# Fitting a minibinder to a DUF4286 family protein

The surface this minibinder covers spans strands bearing tryptophan, isoleucine and glutamate, neighbouring loops, and a small part of a helix. It belongs to a DUF4286 family protein from Cytophagales.

Target sequence: MLGFITLIFVPGISQTSHMAAKPNETVWVVAYPVKASKRAQYERFVHEIFWPGAKKLSVAEQKIFKQTRILHPTKADADGYYSYLFIMDPVIKGADYDIASLLTKMYGEPKGKEYFKLFTDAVKPNSYKEYIVTQSKD

Starting binder, 65 residues: MGEKRIIRVKDVDTGEVIEFEAIFKDEDPDNPYYNVTKDGKTAKMTLQDGKWLVIYNGDVYELID

All structures and binding effects here are predicted by computation, and none has been measured. Each variant is made from, and compared with, the best design so far, called the incumbent. The first incumbent is the starting binder, which has no reliable placement on the target. Residues are the binder's unless marked as the target's.

## 1. Variant D59N

What does D59N, in strand 6, do?

Prediction: The mutation is predicted to be advantageous, and this variant becomes the incumbent. The binder now takes a defined position, with N59 hydrogen-bonding to the backbone of target G94. An amide can donate a hydrogen bond where a carboxylate cannot, which may explain the gain.

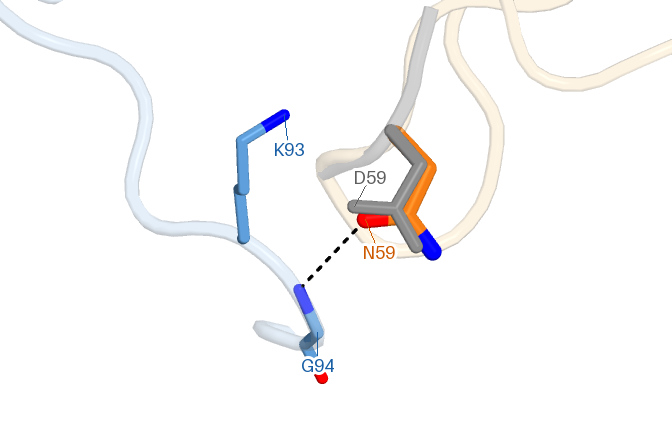
D59N beside target K93 and G94, with the old side chain gray, the new one orange and target residues blue. Each close-up shows one of several predicted models, with close polar atoms joined by dashes; some don't hold up in repeat predictions, and the text doesn't count them.

## 2. Variant K41P/L53I/I55L/V60K

How do the strand mutations K41P/L53I/I55L/V60K fare?

Prediction: They are expected to be severely damaging, leaving the binder's placement uncertain. In the incumbent, K41 forms a salt bridge with target D96, while I55 and V60 cover target I132 and L53 grazes it. Proline removes a charge and may distort strand 4, and K60 brings charge to a nonpolar contact. Neither effect is isolated.

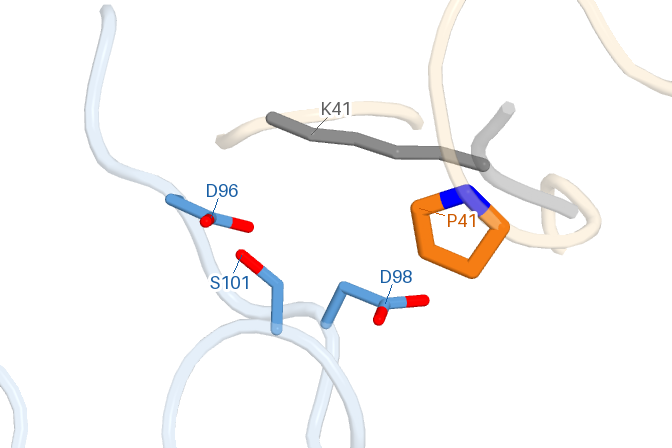
K41P, laid onto the earlier design's pose, near target D96, D98 and S101.

## 3. Variant K44R/N57W/G58V/V60I

What follows from K44R/N57W/G58V/V60I?

Prediction: Heavy damage is predicted, and no dependable complex emerges. The incumbent's N57 and G58 pair backbone to backbone with the target's G94–A95 loop, K44 engages target Y128, and V60 rests on target T26 and I132. Valine may disfavor a loop shape that glycine allows, though any of the larger side chains could contribute.

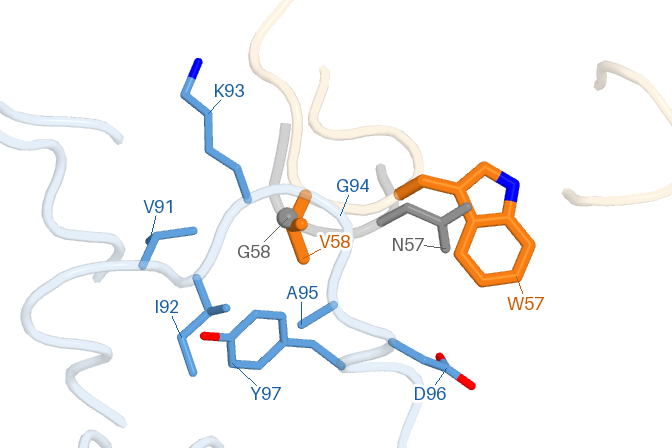
G58V and N57W beside the target loop from V91 to Y97.

## 4. Variant A43M

Does A43M, in strand 4, matter?

Prediction: It is predicted to be tolerated, with essentially no change, so the incumbent stays. Neither alanine nor the longer methionine keeps contact with the target.

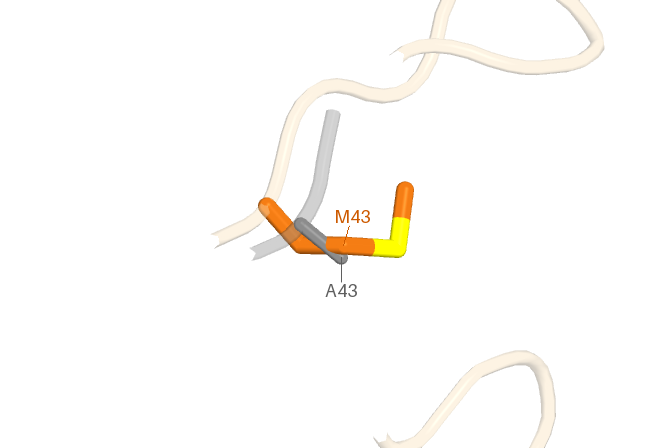
A43M, with no target residue close enough to draw.

## 5. Variant M45L/D49N/N57F

What is the effect of M45L/D49N/N57F?

Prediction: The set is predicted to be strongly advantageous and is carried forward. F57 keeps the backbone bond to target G94, loses that to target A95, and lies against target G94 and D96. Elsewhere, K41 gains a hydrogen bond to target S101, T46 settles against target E130, and Q48 bonds to that glutamate's backbone.

Positions 45 and 49 make no lasting target contact before or after. A flat ring covering the exposed glycine loop is therefore a plausible cause, but the credit belongs to the set.

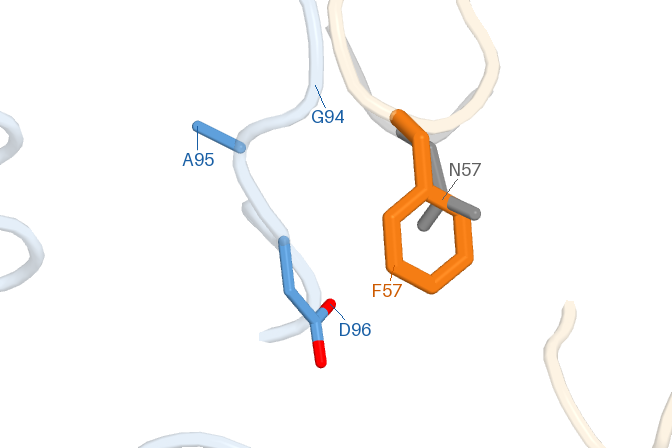
N57F beside target G94, A95 and D96.

## 6. Variant T46R/F57S/N59D/V60L

How does T46R/F57S/N59D/V60L compare?

Prediction: It is computed to be highly damaging, with no trustworthy placement. Serine removes the ring lying on target G94 and D96, and arginine replaces the threonine bonded to target E130. N59, now only brushing target K93 and G94, reverts to an acid, while leucine adds bulk by target T26 and I132. These disturbances may add up.

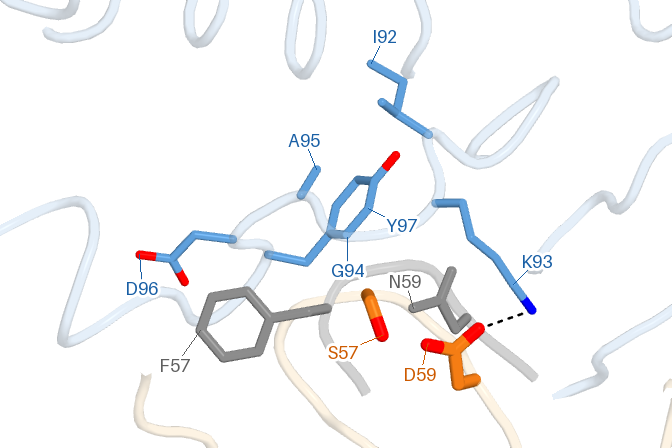
F57S and N59D beside the target loop from I92 to Y97.

## 7. Variant I55T

What happens with I55T, in strand 5?

Prediction: This mutation alone is predicted to be severely damaging, and the binder loses its defined position. I55 nestles against target W28 and I132. Threonine is also branched, but smaller and polar, suggesting that this patch needs ample hydrocarbon surface.

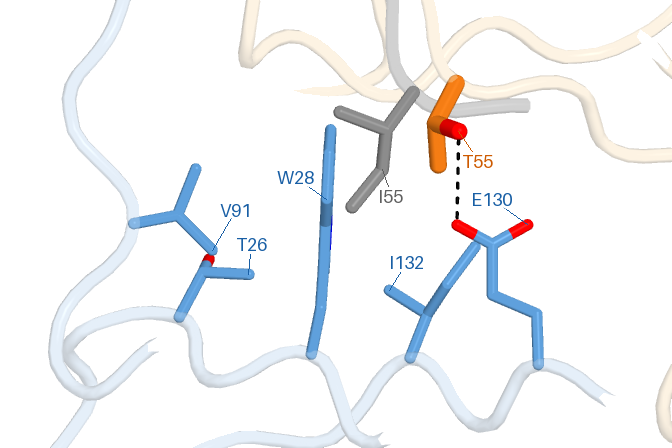
I55T among target T26, W28, V91, E130 and I132.

## 8. Variant I55E/G58L/N59A

Where does I55E/G58L/N59A leave the design?

Prediction: The expected damage is large, with no convincing complex. Glutamate puts charge where isoleucine meets target W28 and I132, probably a poor match. Leucine also replaces the glycine bonded to target A95, and alanine removes the amide near target K93 and G94.

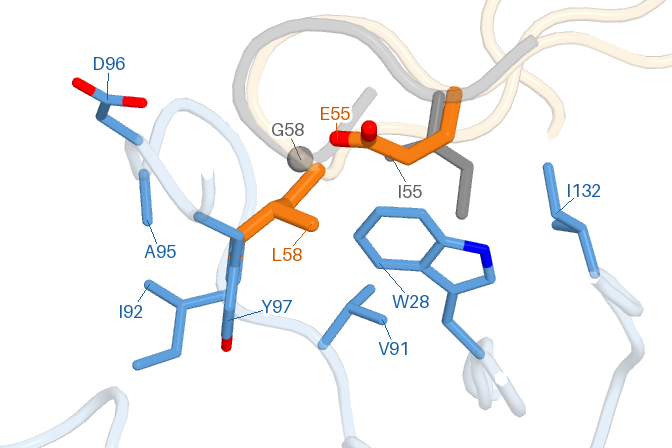
G58L and I55E near target W28, V91, A95 and I132.

## 9. Variant I55M/Y56F/F57N/N59F

What comes of I55M/Y56F/F57N/N59F?

Prediction: The combination is predicted to be damaging. M55 keeps target W28 and I132 and adds target V91, F59 leans on target K93 and G94, and position 56 stays out of steady contact. However, N57 offers only backbone bonds, and the contacts that K41, T46 and Q48 gain in variant 5 disappear. The new packing apparently fails to compensate.

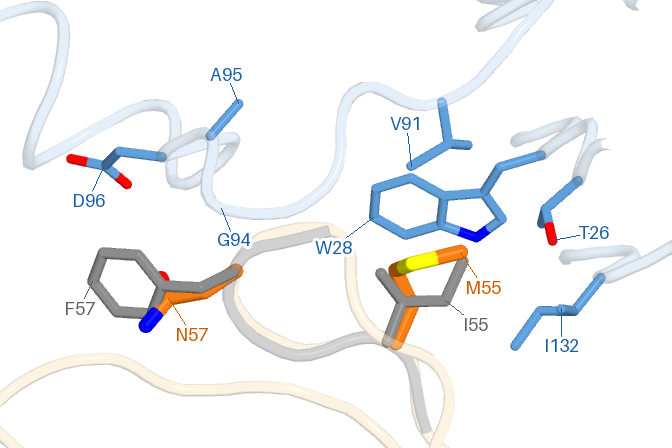
F57N and I55M near target W28, V91, G94, D96 and I132.

## 10. Variant Y33I/L53E/G58A

How does the design respond to Y33I/L53E/G58A?

Prediction: These mutations are modelled as very damaging, and placement becomes unreliable. In the incumbent, Y33 skims target N126, L53 rests on target I132, and G58 bonds to target A95. Charge beside the target's isoleucine, or a methyl group in the binder's loop, could be responsible.

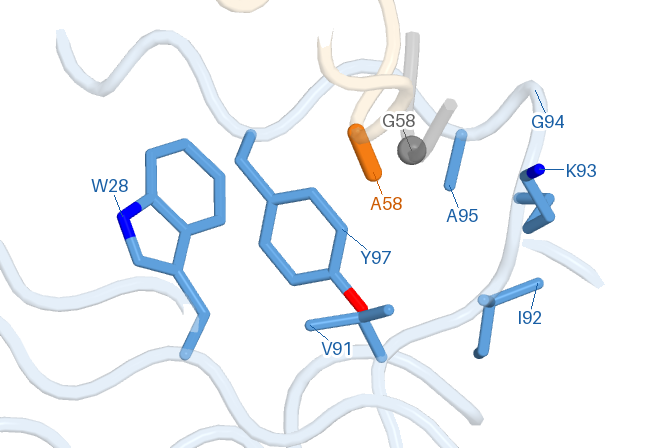
G58A near target W28, V91, G94, A95 and Y97.

## 11. Variant T46N/Q48R/L53I/N59Y

What does T46N/Q48R/L53I/N59Y change?

Prediction: Its computed effect is damaging. N46 and R48 still hydrogen-bond to target E130, but both positions lose their packing, and R48 lacks glutamine's bond to the backbone of target I132. I53 only grazes that isoleucine. Although Y59 lies against target K93 and G94, G58 loses its bond to target A95. The fit seems looser overall.

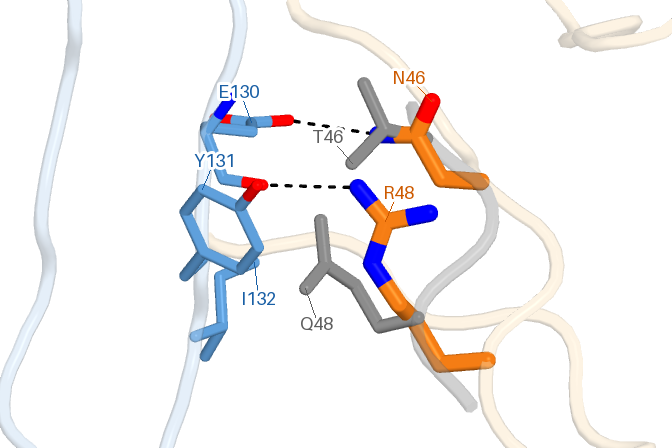
Q48R and T46N beside target E130, Y131 and I132.

## 12. Variant I18V/V54A/F57N/N59I

How does I18V/V54A/F57N/N59I perform?

Prediction: It is predicted to be damaging. N57 keeps the backbone bond to target G94 without the ring's packing, and K41 loses target S101. Position 18 has no steady contact, while A54 and I59 merely brush the target. As in variant 9, removing F57 is a likely contributor.

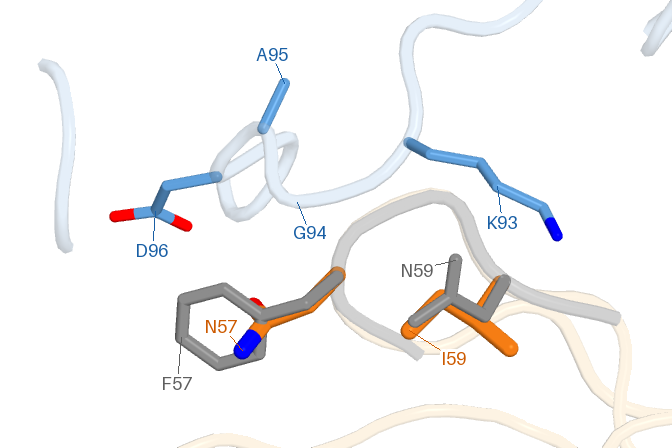
F57N and N59I beside target K93, G94, A95 and D96.

## 13. Variant K25M

What does K25M, in strand 2, do?

Prediction: The mutation is expected to be tolerated but neutral, and it is not kept. Neither side chain steadily engages the target.

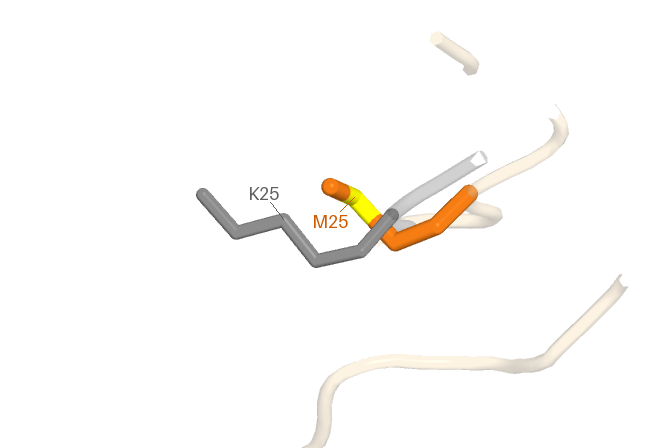
K25M, with no target residue near enough to show.

## 14. Variant D13N/K41A/K44Y/V60I

What results from D13N/K41A/K44Y/V60I?

Prediction: A strongly damaging effect is predicted, leaving no reliable arrangement. The mutations remove the charges behind the salt bridges from D13 to target K93 and from K41 to target D96. They also alter the side chains touching target Y128, T26 and I132. Lost charge pairing is a reasonable, though unseparated, explanation.

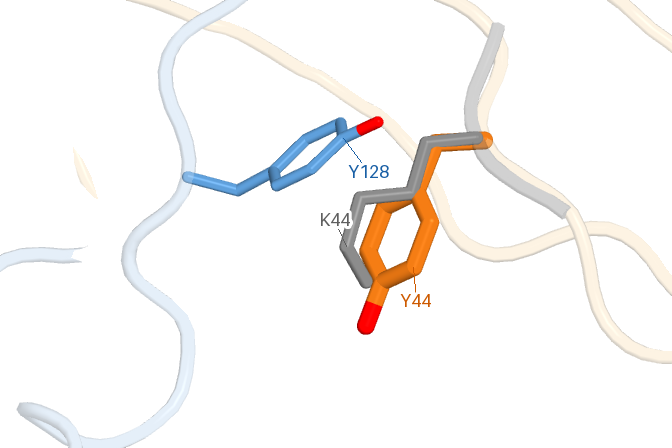
K44Y, laid onto the earlier design's pose, beside target Y128.

## 15. Variant M1Q/D26E/N35L/A43M

How does M1Q/D26E/N35L/A43M fare?

Prediction: This set is predicted to be advantageous and gives the new incumbent. Positions 35 and 43, previously without steady contact, now lightly touch target N126 and Y128 respectively, and the backbone of K44 gains a hydrogen bond to target Y128. Q1 and E26 remain uninvolved at the interface. Better seating against this loop may explain the gain, although A43M alone is neutral in variant 4.

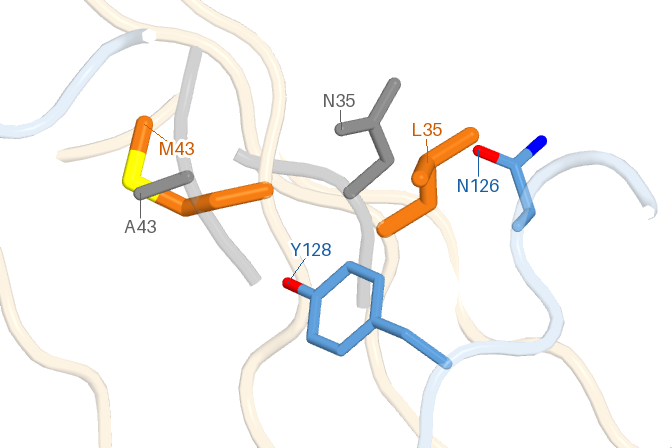
N35L and A43M beside target N126 and Y128.

## 16. Variant K41H/K44R/Q48N/F57Y

What is the effect of K41H/K44R/Q48N/F57Y?

Prediction: The variant is computed to be severely damaging. H41 still touches target D96 and D98, but loses lysine's salt bridges to them and its bond to target S101. The shorter N48 keeps target I132 but gives up target E130 and Y131. R44 and Y57 pack more broadly on their target loops, apparently without making up for the lost charge and reach.

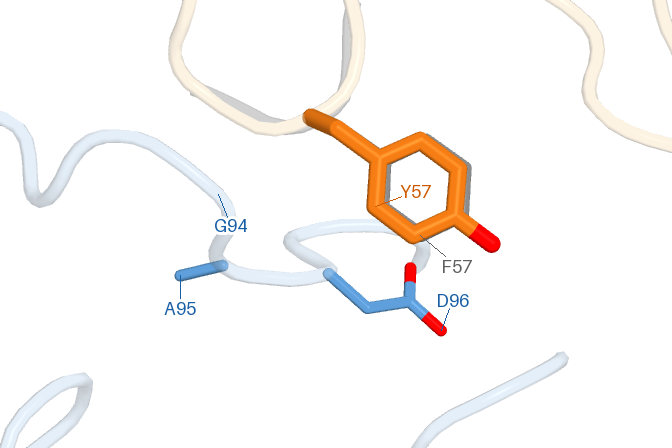
F57Y beside target G94, A95 and D96.

## 17. Variant M43L/I55V/N59I

What happens with M43L/I55V/N59I?

Prediction: Together they are predicted to be highly damaging. L43 loses the light touch on target Y128, and Q48 loses its bond to the backbone of target E130. Yet V55 still meets target W28 and I132, I59 rests on target K93, and F57 adds packing on target A95. The contacts do not readily explain so large a drop.

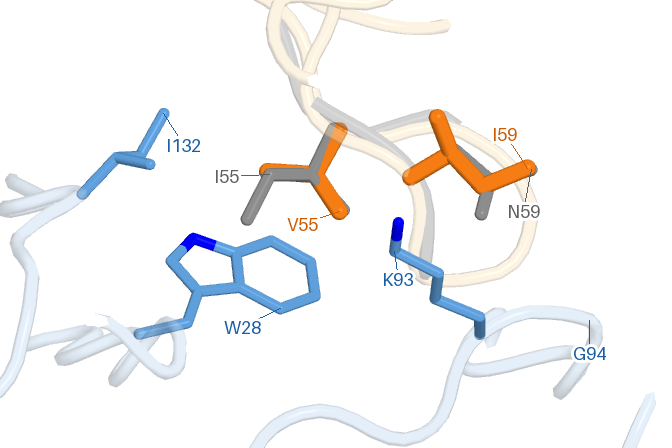
I55V and N59I near target W28, K93, G94 and I132.

## 18. Variant E26D/L35Q/I55L/F57N

How does E26D/L35Q/I55L/F57N compare?

Prediction: The modelled effect is damaging. L55 keeps target W28 but trades target I132 for target V91. N57 retains the backbone bonds without packing on target D96, and K41 again loses target S101. Contacts at positions 26 and 35 are unchanged, so the cost probably lies at 55, 57 or both.

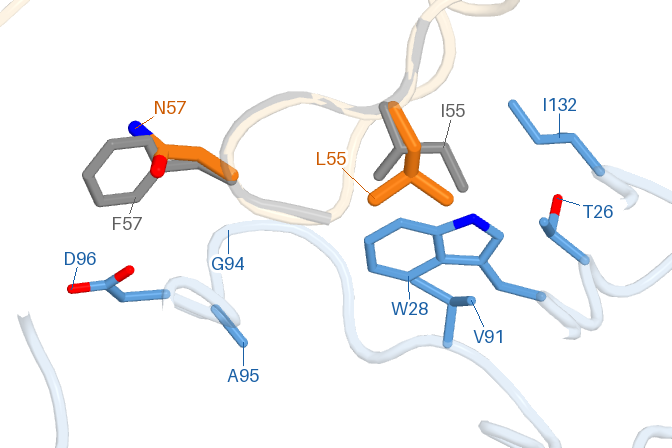
F57N and I55L near target W28, V91, G94, D96 and I132.

## What this target wants from a binder

The best design is variant 15, which carries M1Q/D26E/N35L/A43M/M45L/D49N/N57F/D59N relative to the start. Together these are predicted to be strongly advantageous, and the interface is modelled with confidence.

Final sequence: QGEKRIIRVKDVDTGEVIEFEAIFKEEDPDNPYYLVTKDGKTMKLTLQNGKWLVIYFGNVYELID

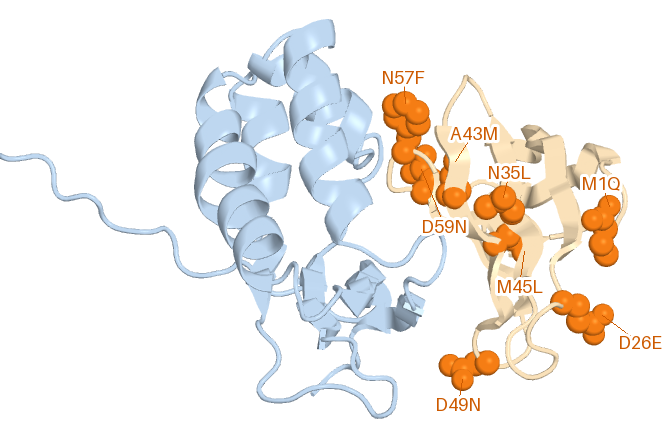
The final complex, with the target pale blue, the binder pale orange and side chains that differ from the start as orange spheres.

The predictions favor a nonpolar cluster of L53, I55 and V60 over target T26, W28 and I132. The evidence is clearest at 55, where threonine alone is very damaging. Along the target's G94–D96 loop, they favor backbone pairing through F57 and G58, with a phenyl ring at 57 and neutral asparagine rather than aspartate at 59.

Around these, the favored design matches charges: D13 faces target K93, and K41 meets target D96 and D98 while bonding to target S101. K44 bonds to the backbone of target N126 and Y128, the small polar T46 bonds to target E130, and Q48 is long enough to reach the backbone of target E130 and I132.

The predictions argue against polar or charged residues in the nonpolar cluster, any side chain at 58, losing the ring at 57 and removing the charge at 41. Most of these cautions rest on combined mutations, so each position's share remains an inference.